Client: A tryptophan sits on a strand of my target, a DUF2958 domain-containing protein. How does my nanobody meet that surface?

Target: MKIFTKEILDQLAANGAATRAAQNAGQREPDHVPVVKVFNPYGDATWLLTESDPAEPDRLYGLCDLGMGEPELGYVARSEMESVRVNIGGHGLPLERDLYWSTEEPLSVHTERARQARRIMS

Starting nanobody: DVQLVESGGGLVQPGGSLRLSCAASGFTSSVKAMGWFRQAPGKEREFIGAILWKKDEEFYAVSEWGRFTISRDNSKNTLYLQMNSLRPEDTAVYYCAANIKSSSFFSAAYDYWGQGTLVTVSS

Modelled complex:
Amino acid sequence: MKIFTKEILDQLAANGAATRAAQNAGQREPDHVPVVKVFNPYGDATWLLTESDPAEPDRLYGLCDLGMGEPELGYVARSEMESVRVNIGGHGLPLERDLYWSTEEPLSVHTERARQARRIMS
Amino acid sequence: DVQLVESGGGLVQPGGSLRLSCAASGFTSSVKAMGWFRQAPGKEREFIGAILWKKDEEFYAVSEWGRFTISRDNSKNTLYLQMNSLRPEDTAVYYCAANIKSSSFFSAAYDYWGQGTLVTVSS
Repeated sequence: MKIFTKEILDQLAANGAATRAAQNAGQREPDHVPVVKVFNPYGDATWLLTESDPAEPDRLYGLCDLGMGEPELGYVARSEMESVRVNIGGHGLPLERDLYWSTEEPLSVHTERARQARRIMS
Repeated sequence: DVQLVESGGGLVQPGGSLRLSCAASGFTSSVKAMGWFRQAPGKEREFIGAILWKKDEEFYAVSEWGRFTISRDNSKNTLYLQMNSLRPEDTAVYYCAANIKSSSFFSAAYDYWGQGTLVTVSS
């Protein structure tokens, strides 16, 4: 199971390019709709990711929640997300993409909802 | 405000074992996650594994699965890395890192880093 399909990576890159273009033009940055939800199926960790950095495509941005009551916006490395294993009873299990998840709400809405609930509510 | 000091590195033969320690001091009550990283000469820093400080959840890089174990001693604010079945390609400087501000355990989230301890695996 791939966490990041080509379609997901292309959308993350397009969003990142749009953000960089707005920054370069001195314009308001877009409030992107999250492209992908990644989660730990054996715990509470969840990530809603919106964009990748045009200068460093491995660096992804979004709403990050380790399940400790402090969801926040931040960066993660794609390569690290793909390589990590969760220790479940001596078995190393991968993070997963939520295959049936989608949203039409922008990242700012998810972020405010998560801060109030102290967890991602998606 | 958090100081991290690694120890336990040294020269070991292939197939051997080492236990690294990372002593944390300062404002350690706010630590959310601690992790181990390594960097071989000419290579980028590589994630080994991490533990969430409040939940006892352990995460490991797939390449190190089965050989390396992270543990901690809360009474001493110390993180450990037990490395078994060591190979020459494990030769690197090993770093301990702590995350206080971010809710992540990936390398981009760590604000505090130790100075590193050298592990050399060679005959």

Consultant: With each chain numbered sequentially, the binder's Phe105 and Phe106 rest against that tryptophan, Trp47. Binder residues Glu58, Tyr60 and Val62 form backbone hydrogen bonds with the target's Asn87, Arg85 and Ser83. All structures and binding effects here are inferred by computation, not observed.

Client: What about asparagine in place of Ser102 and leucine in place of Phe105, in CDR3?

Consultant: The pair is predicted to be tolerated, without displacing the start as the parent sequence. Asn102 adds hydrogen bonds to the target's Glu70 and Glu72, while Leu105 keeps Leu66 but loses Trp47 and Val84. Gain and loss may cancel.

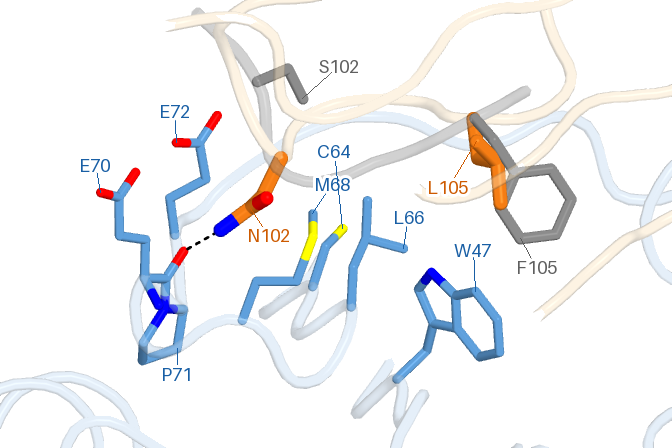
Asparagine in place of Ser102 and leucine in place of Phe105, with old side chains gray, new ones orange, and target residues, including Trp47 and Glu70, blue. These views use one predicted model apiece and draw its polar contacts as dashes; the text counts only contacts that most of the models share.

Client: And valine in place of Phe59, in CDR2?

Consultant: That is predicted to be damaging. The ring lies against the target's Val84 and Val86, whereas valine only grazes that strand, probably because it is too short.

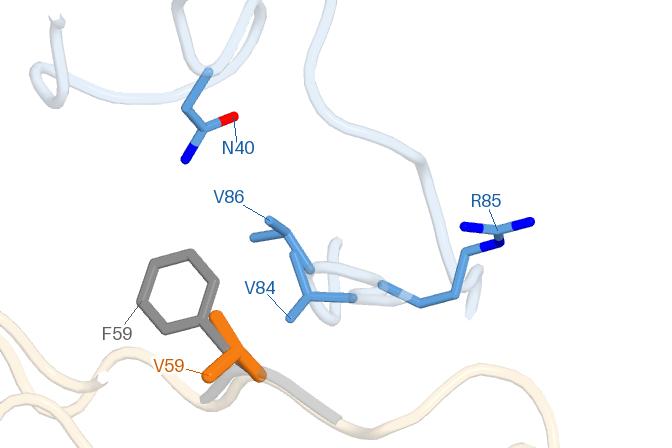
Valine in place of Phe59, with target Val84 and Val86.

Client: Glycine in place of Ser102, with alanine in place of Ser104?

Consultant: This step is predicted to be neutral. Gly102 gains a backbone hydrogen bond with the target's Leu66, but the binder's Ser103 loses its bond to Glu70. Position 104 stays marginal.

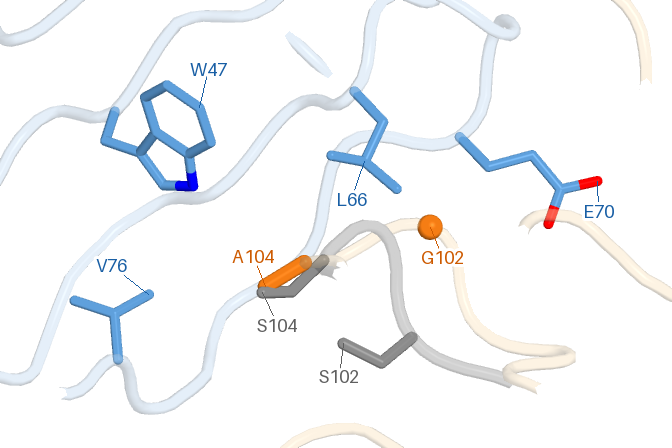
Glycine in place of Ser102 and alanine in place of Ser104 near target Leu66, with the old binder overlaid on the new pose.

Client: Isoleucine in place of Leu52, in CDR2, and proline in place of Ser103, in CDR3?

Consultant: Together they are predicted to be tolerated, with no gain. Ile52 adds the target's Met68 to its Leu66 contact, and Pro103 trades the Glu70 bond for packing against Cys64 and Glu72. The binder's Lys55 loses a hydrogen bond to Gly67.

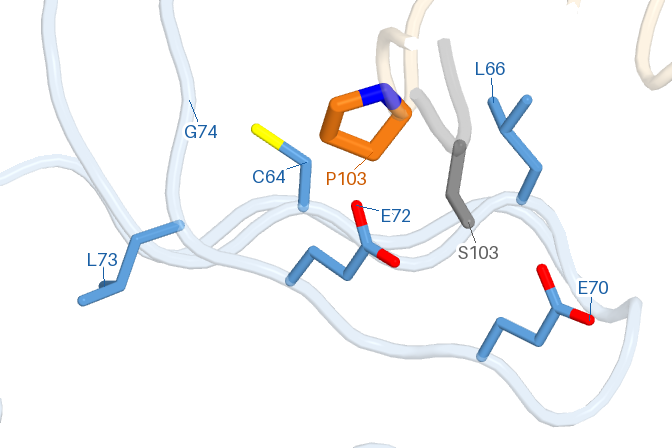
Proline in place of Ser103, with target Cys64 and Glu72.

Client: What does methionine in place of Ser107 do?

Consultant: Little change is predicted. This CDR3 position gives up its hydrogen bonds to the target's Glu80, perhaps offset by new ones from the binder's Ser102 to Glu70 and Glu72.

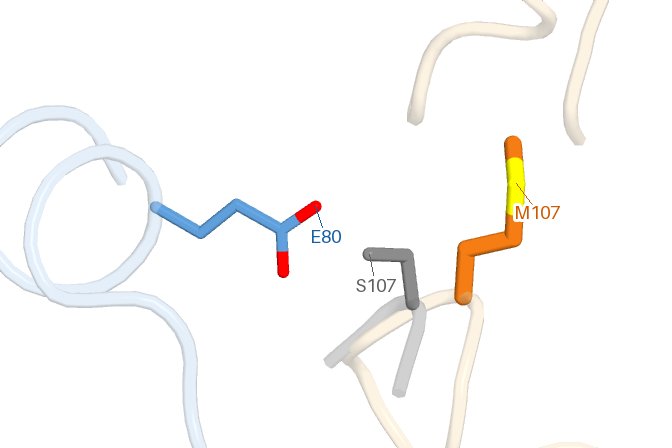
Methionine in place of Ser107, with target Glu80.

Client: Aspartate in place of Phe106, next door?

Consultant: The mutation is predicted to be damaging. Phenylalanine nestles among the target's Trp47, Val76, Glu80 and Met81. Aspartate exchanges that packing for Ala77 and a backbone hydrogen bond to Glu80, whose negative charge probably repels its own.

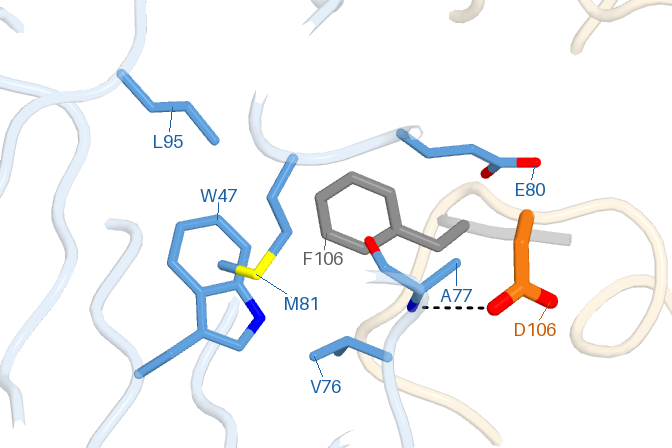
Aspartate in place of Phe106, with target Trp47, Ala77 and Glu80.

Client: Arginine in place of Lys101, with alanine in place of Ser104?

Consultant: This CDR3 pair is predicted to be advantageous and enters the parent sequence. Both positions only skim the target, before and after, and the bond to its Glu70 backbone passes from Ser103 to Ser102. The contacts do not explain the gain, and neither mutation can take sole credit.

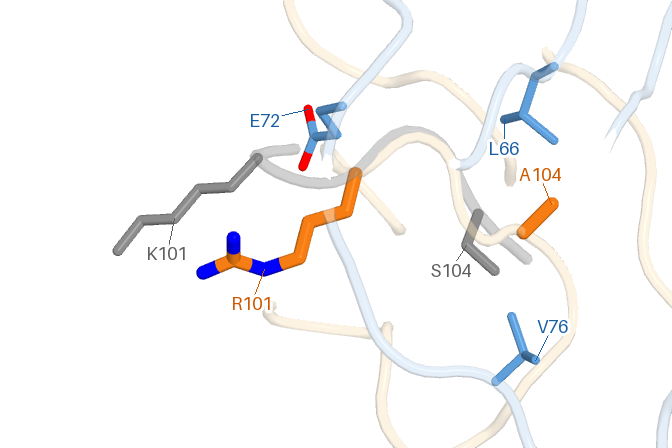
Arginine in place of Lys101 and alanine in place of Ser104, with target Leu66 and Glu72.

Client: How about arginine in place of Lys55, in CDR2?

Consultant: It is predicted to be damaging. Arginine keeps the salt bridge to the target's Asp44 and the bond to the Gly67 backbone, and even adds packing, so the cause is unclear.

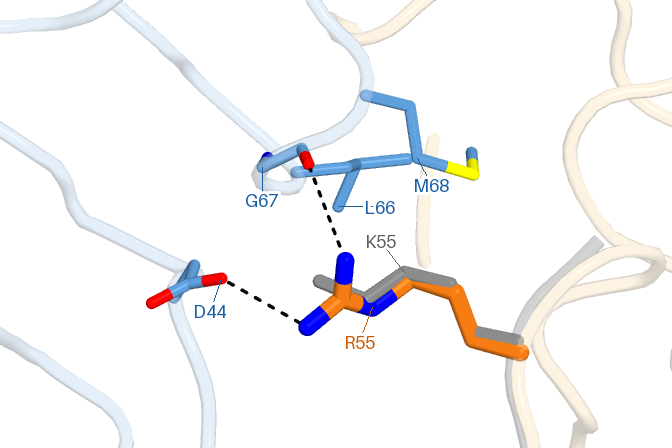
Arginine in place of Lys55, with target Asp44 and Gly67.

Client: And glutamate in place of Lys54?

Consultant: Reversing that charge is predicted to be tolerated, though it is not carried forward. Either side chain leans on the target's Met68, suggesting that charge matters little here.

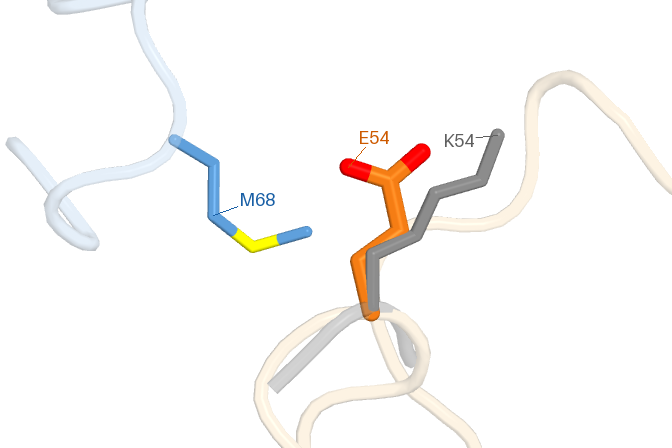
Glutamate in place of Lys54, with target Met68.

Client: Arginine in place of Phe105?

Consultant: That step is predicted to be severely damaging. Packing against the target's Trp47 disappears, and arginine merely brushes Tyr75. A charged group seems ill suited to this hydrophobic patch.

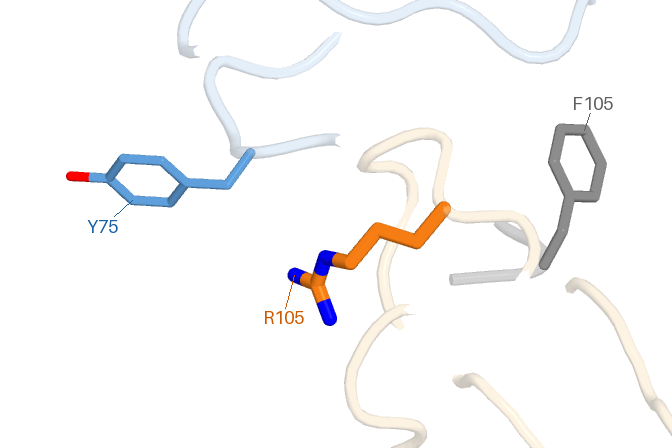
Arginine in place of Phe105 near target Tyr75, with the old binder overlaid on the new pose.

Client: What about proline in place of Ser103 by itself?

Consultant: Here it is predicted to be advantageous, and it joins the parent sequence. Packing moves from the target's Cys64 to Leu66, and the binder's Phe105 now reaches Val76, Glu80, Met81, Val84 and Leu95 as well as Trp47. Proline may stiffen a useful loop shape, although its earlier neutral showing alongside Ile52 suggests that context matters.

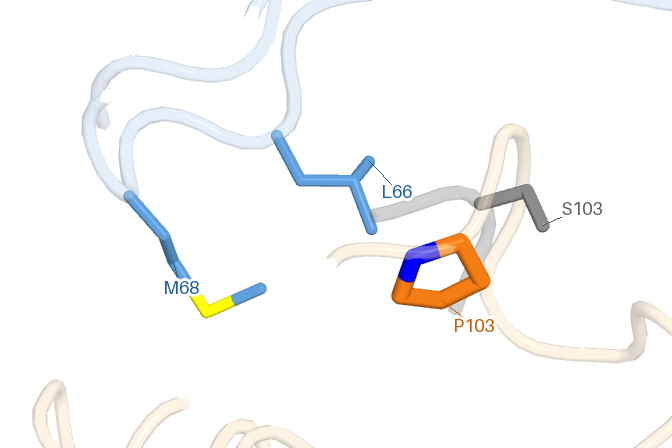
Proline in place of Ser103 near target Leu66 and Met68, with the old binder overlaid on the new pose.

Client: Isoleucine in place of Phe59, with leucine in place of Phe105?

Consultant: The combination is predicted to be damaging. Position 59 shifts from the target's Val86 to Val84, while position 105 loses Val84 and Leu95. Either missing ring could be responsible.

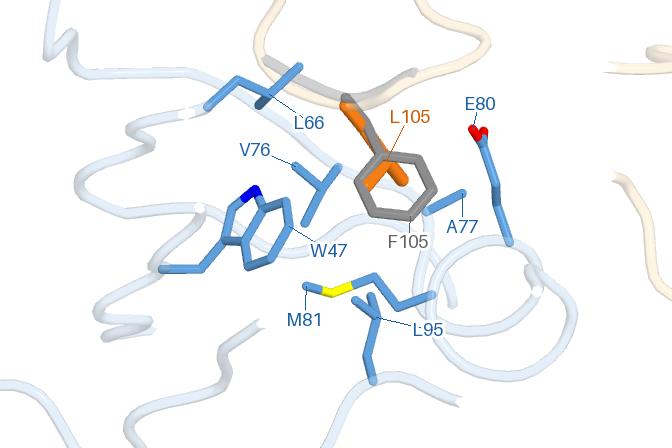
Leucine in place of Phe105, with target Trp47, Met81 and Leu95.

Client: Isoleucine in place of Ser102 and leucine in place of Ala104?

Consultant: These are predicted to be very damaging together. Position 102 switches its backbone bond from the target's Glu70 to Glu72, and position 104 loses its bond to Trp47. The binder's Phe105 leaves Val76 and Met81, and Phe106 leaves Trp47, so the added bulk may dislodge the loop.

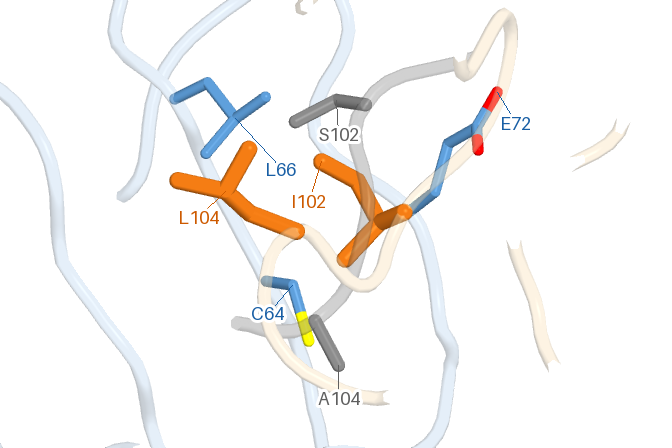
Isoleucine in place of Ser102 and leucine in place of Ala104 near target Cys64, Leu66 and Glu72, with the old binder overlaid on the new pose.

Client: And leucine in place of Phe105 alone?

Consultant: On this parent sequence, it is predicted to be severely damaging. The ring's whole set of contacts gives way to a glancing touch on the target's Leu66, and the binder's Ser102 and Ala104 lose their backbone bonds. Being hydrophobic is apparently not enough.

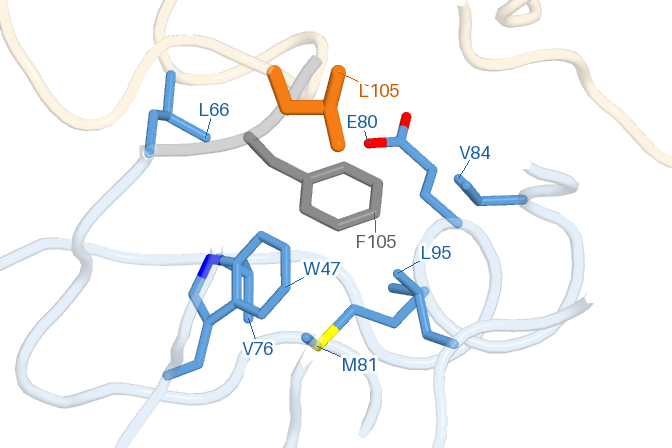
Leucine in place of Phe105, with target Trp47, Leu66 and Val84.

Client: Valine in place of Ala33, in CDR1?

Consultant: This mutation is predicted to be advantageous and is kept. Alanine makes no lasting contact, whereas valine reaches the target's Met68, plausibly burying more nonpolar surface.

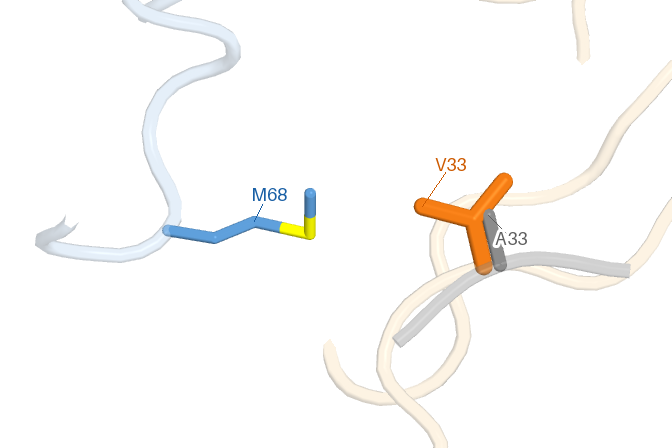
Valine in place of Ala33, with target Met68.

Client: With Val33 present, how does leucine in place of Phe105 fare?

Consultant: It is predicted to be damaging, so phenylalanine stays. Leucine holds the target's Trp47, Val76, Glu80 and Met81 but misses Val84 and Leu95. The larger ring seems to fill this patch better in the proline-bearing loop.

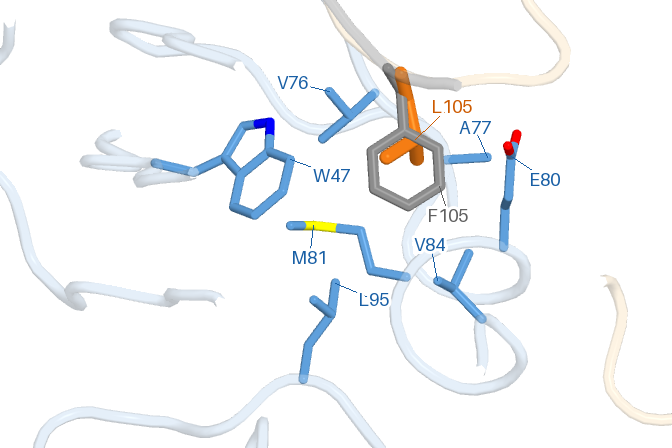
Leucine in place of Phe105, with target Trp47, Val84 and Leu95.

Client: Which design is best overall?

Consultant: The one with valine in place of Ala33, arginine in place of Lys101, proline in place of Ser103 and alanine in place of Ser104. It is predicted to be far better than the start, with a confidently modelled interface.

Its sequence: DVQLVESGGGLVQPGGSLRLSCAASGFTSSVKVMGWFRQAPGKEREFIGAILWKKDEEFYAVSEWGRFTISRDNSKNTLYLQMNSLRPEDTAVYYCAANIRSPAFFSAAYDYWGQGTLVTVSS

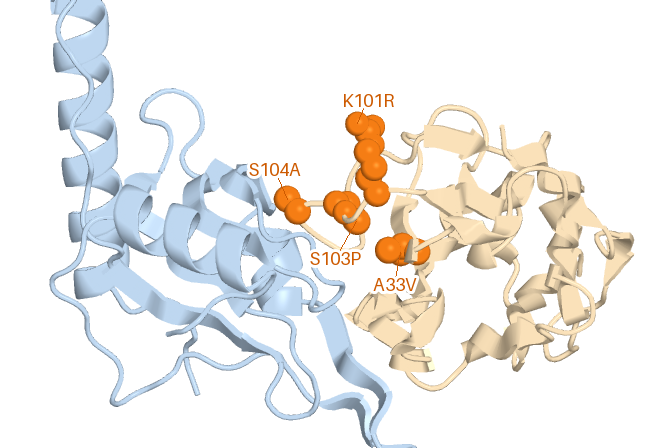
The final complex, with the target pale blue, the binder pale orange, and side chains that differ from the start as orange spheres.

Client: So what does this target want from a binder?

Consultant: The predictions favor phenylalanines at binder positions 105 and 106, covering the hydrophobic patch around the target's Trp47. They favor proline at 103 between small residues, with Arg101 and Ala104 supported only as a pair. Valine suits position 33, against the target's Met68, and phenylalanine suits 59, against Val86. At 55, facing Asp44, lysine is preferred to arginine.

The modelled interface also keeps backbone pairing from binder positions 58, 60 and 62, a salt bridge from Lys32 to the target's Glu70, and Trp65 against the target's Asn87 and His91, though no step tests those positions.

The predictions argue against arginine at 105, aspartate at 106, shrinking 59 to valine, and adding bulk at 102 and 104 together. Leucine at 105, tolerated only alongside Asn102 in the starting loop, is best avoided once proline occupies 103.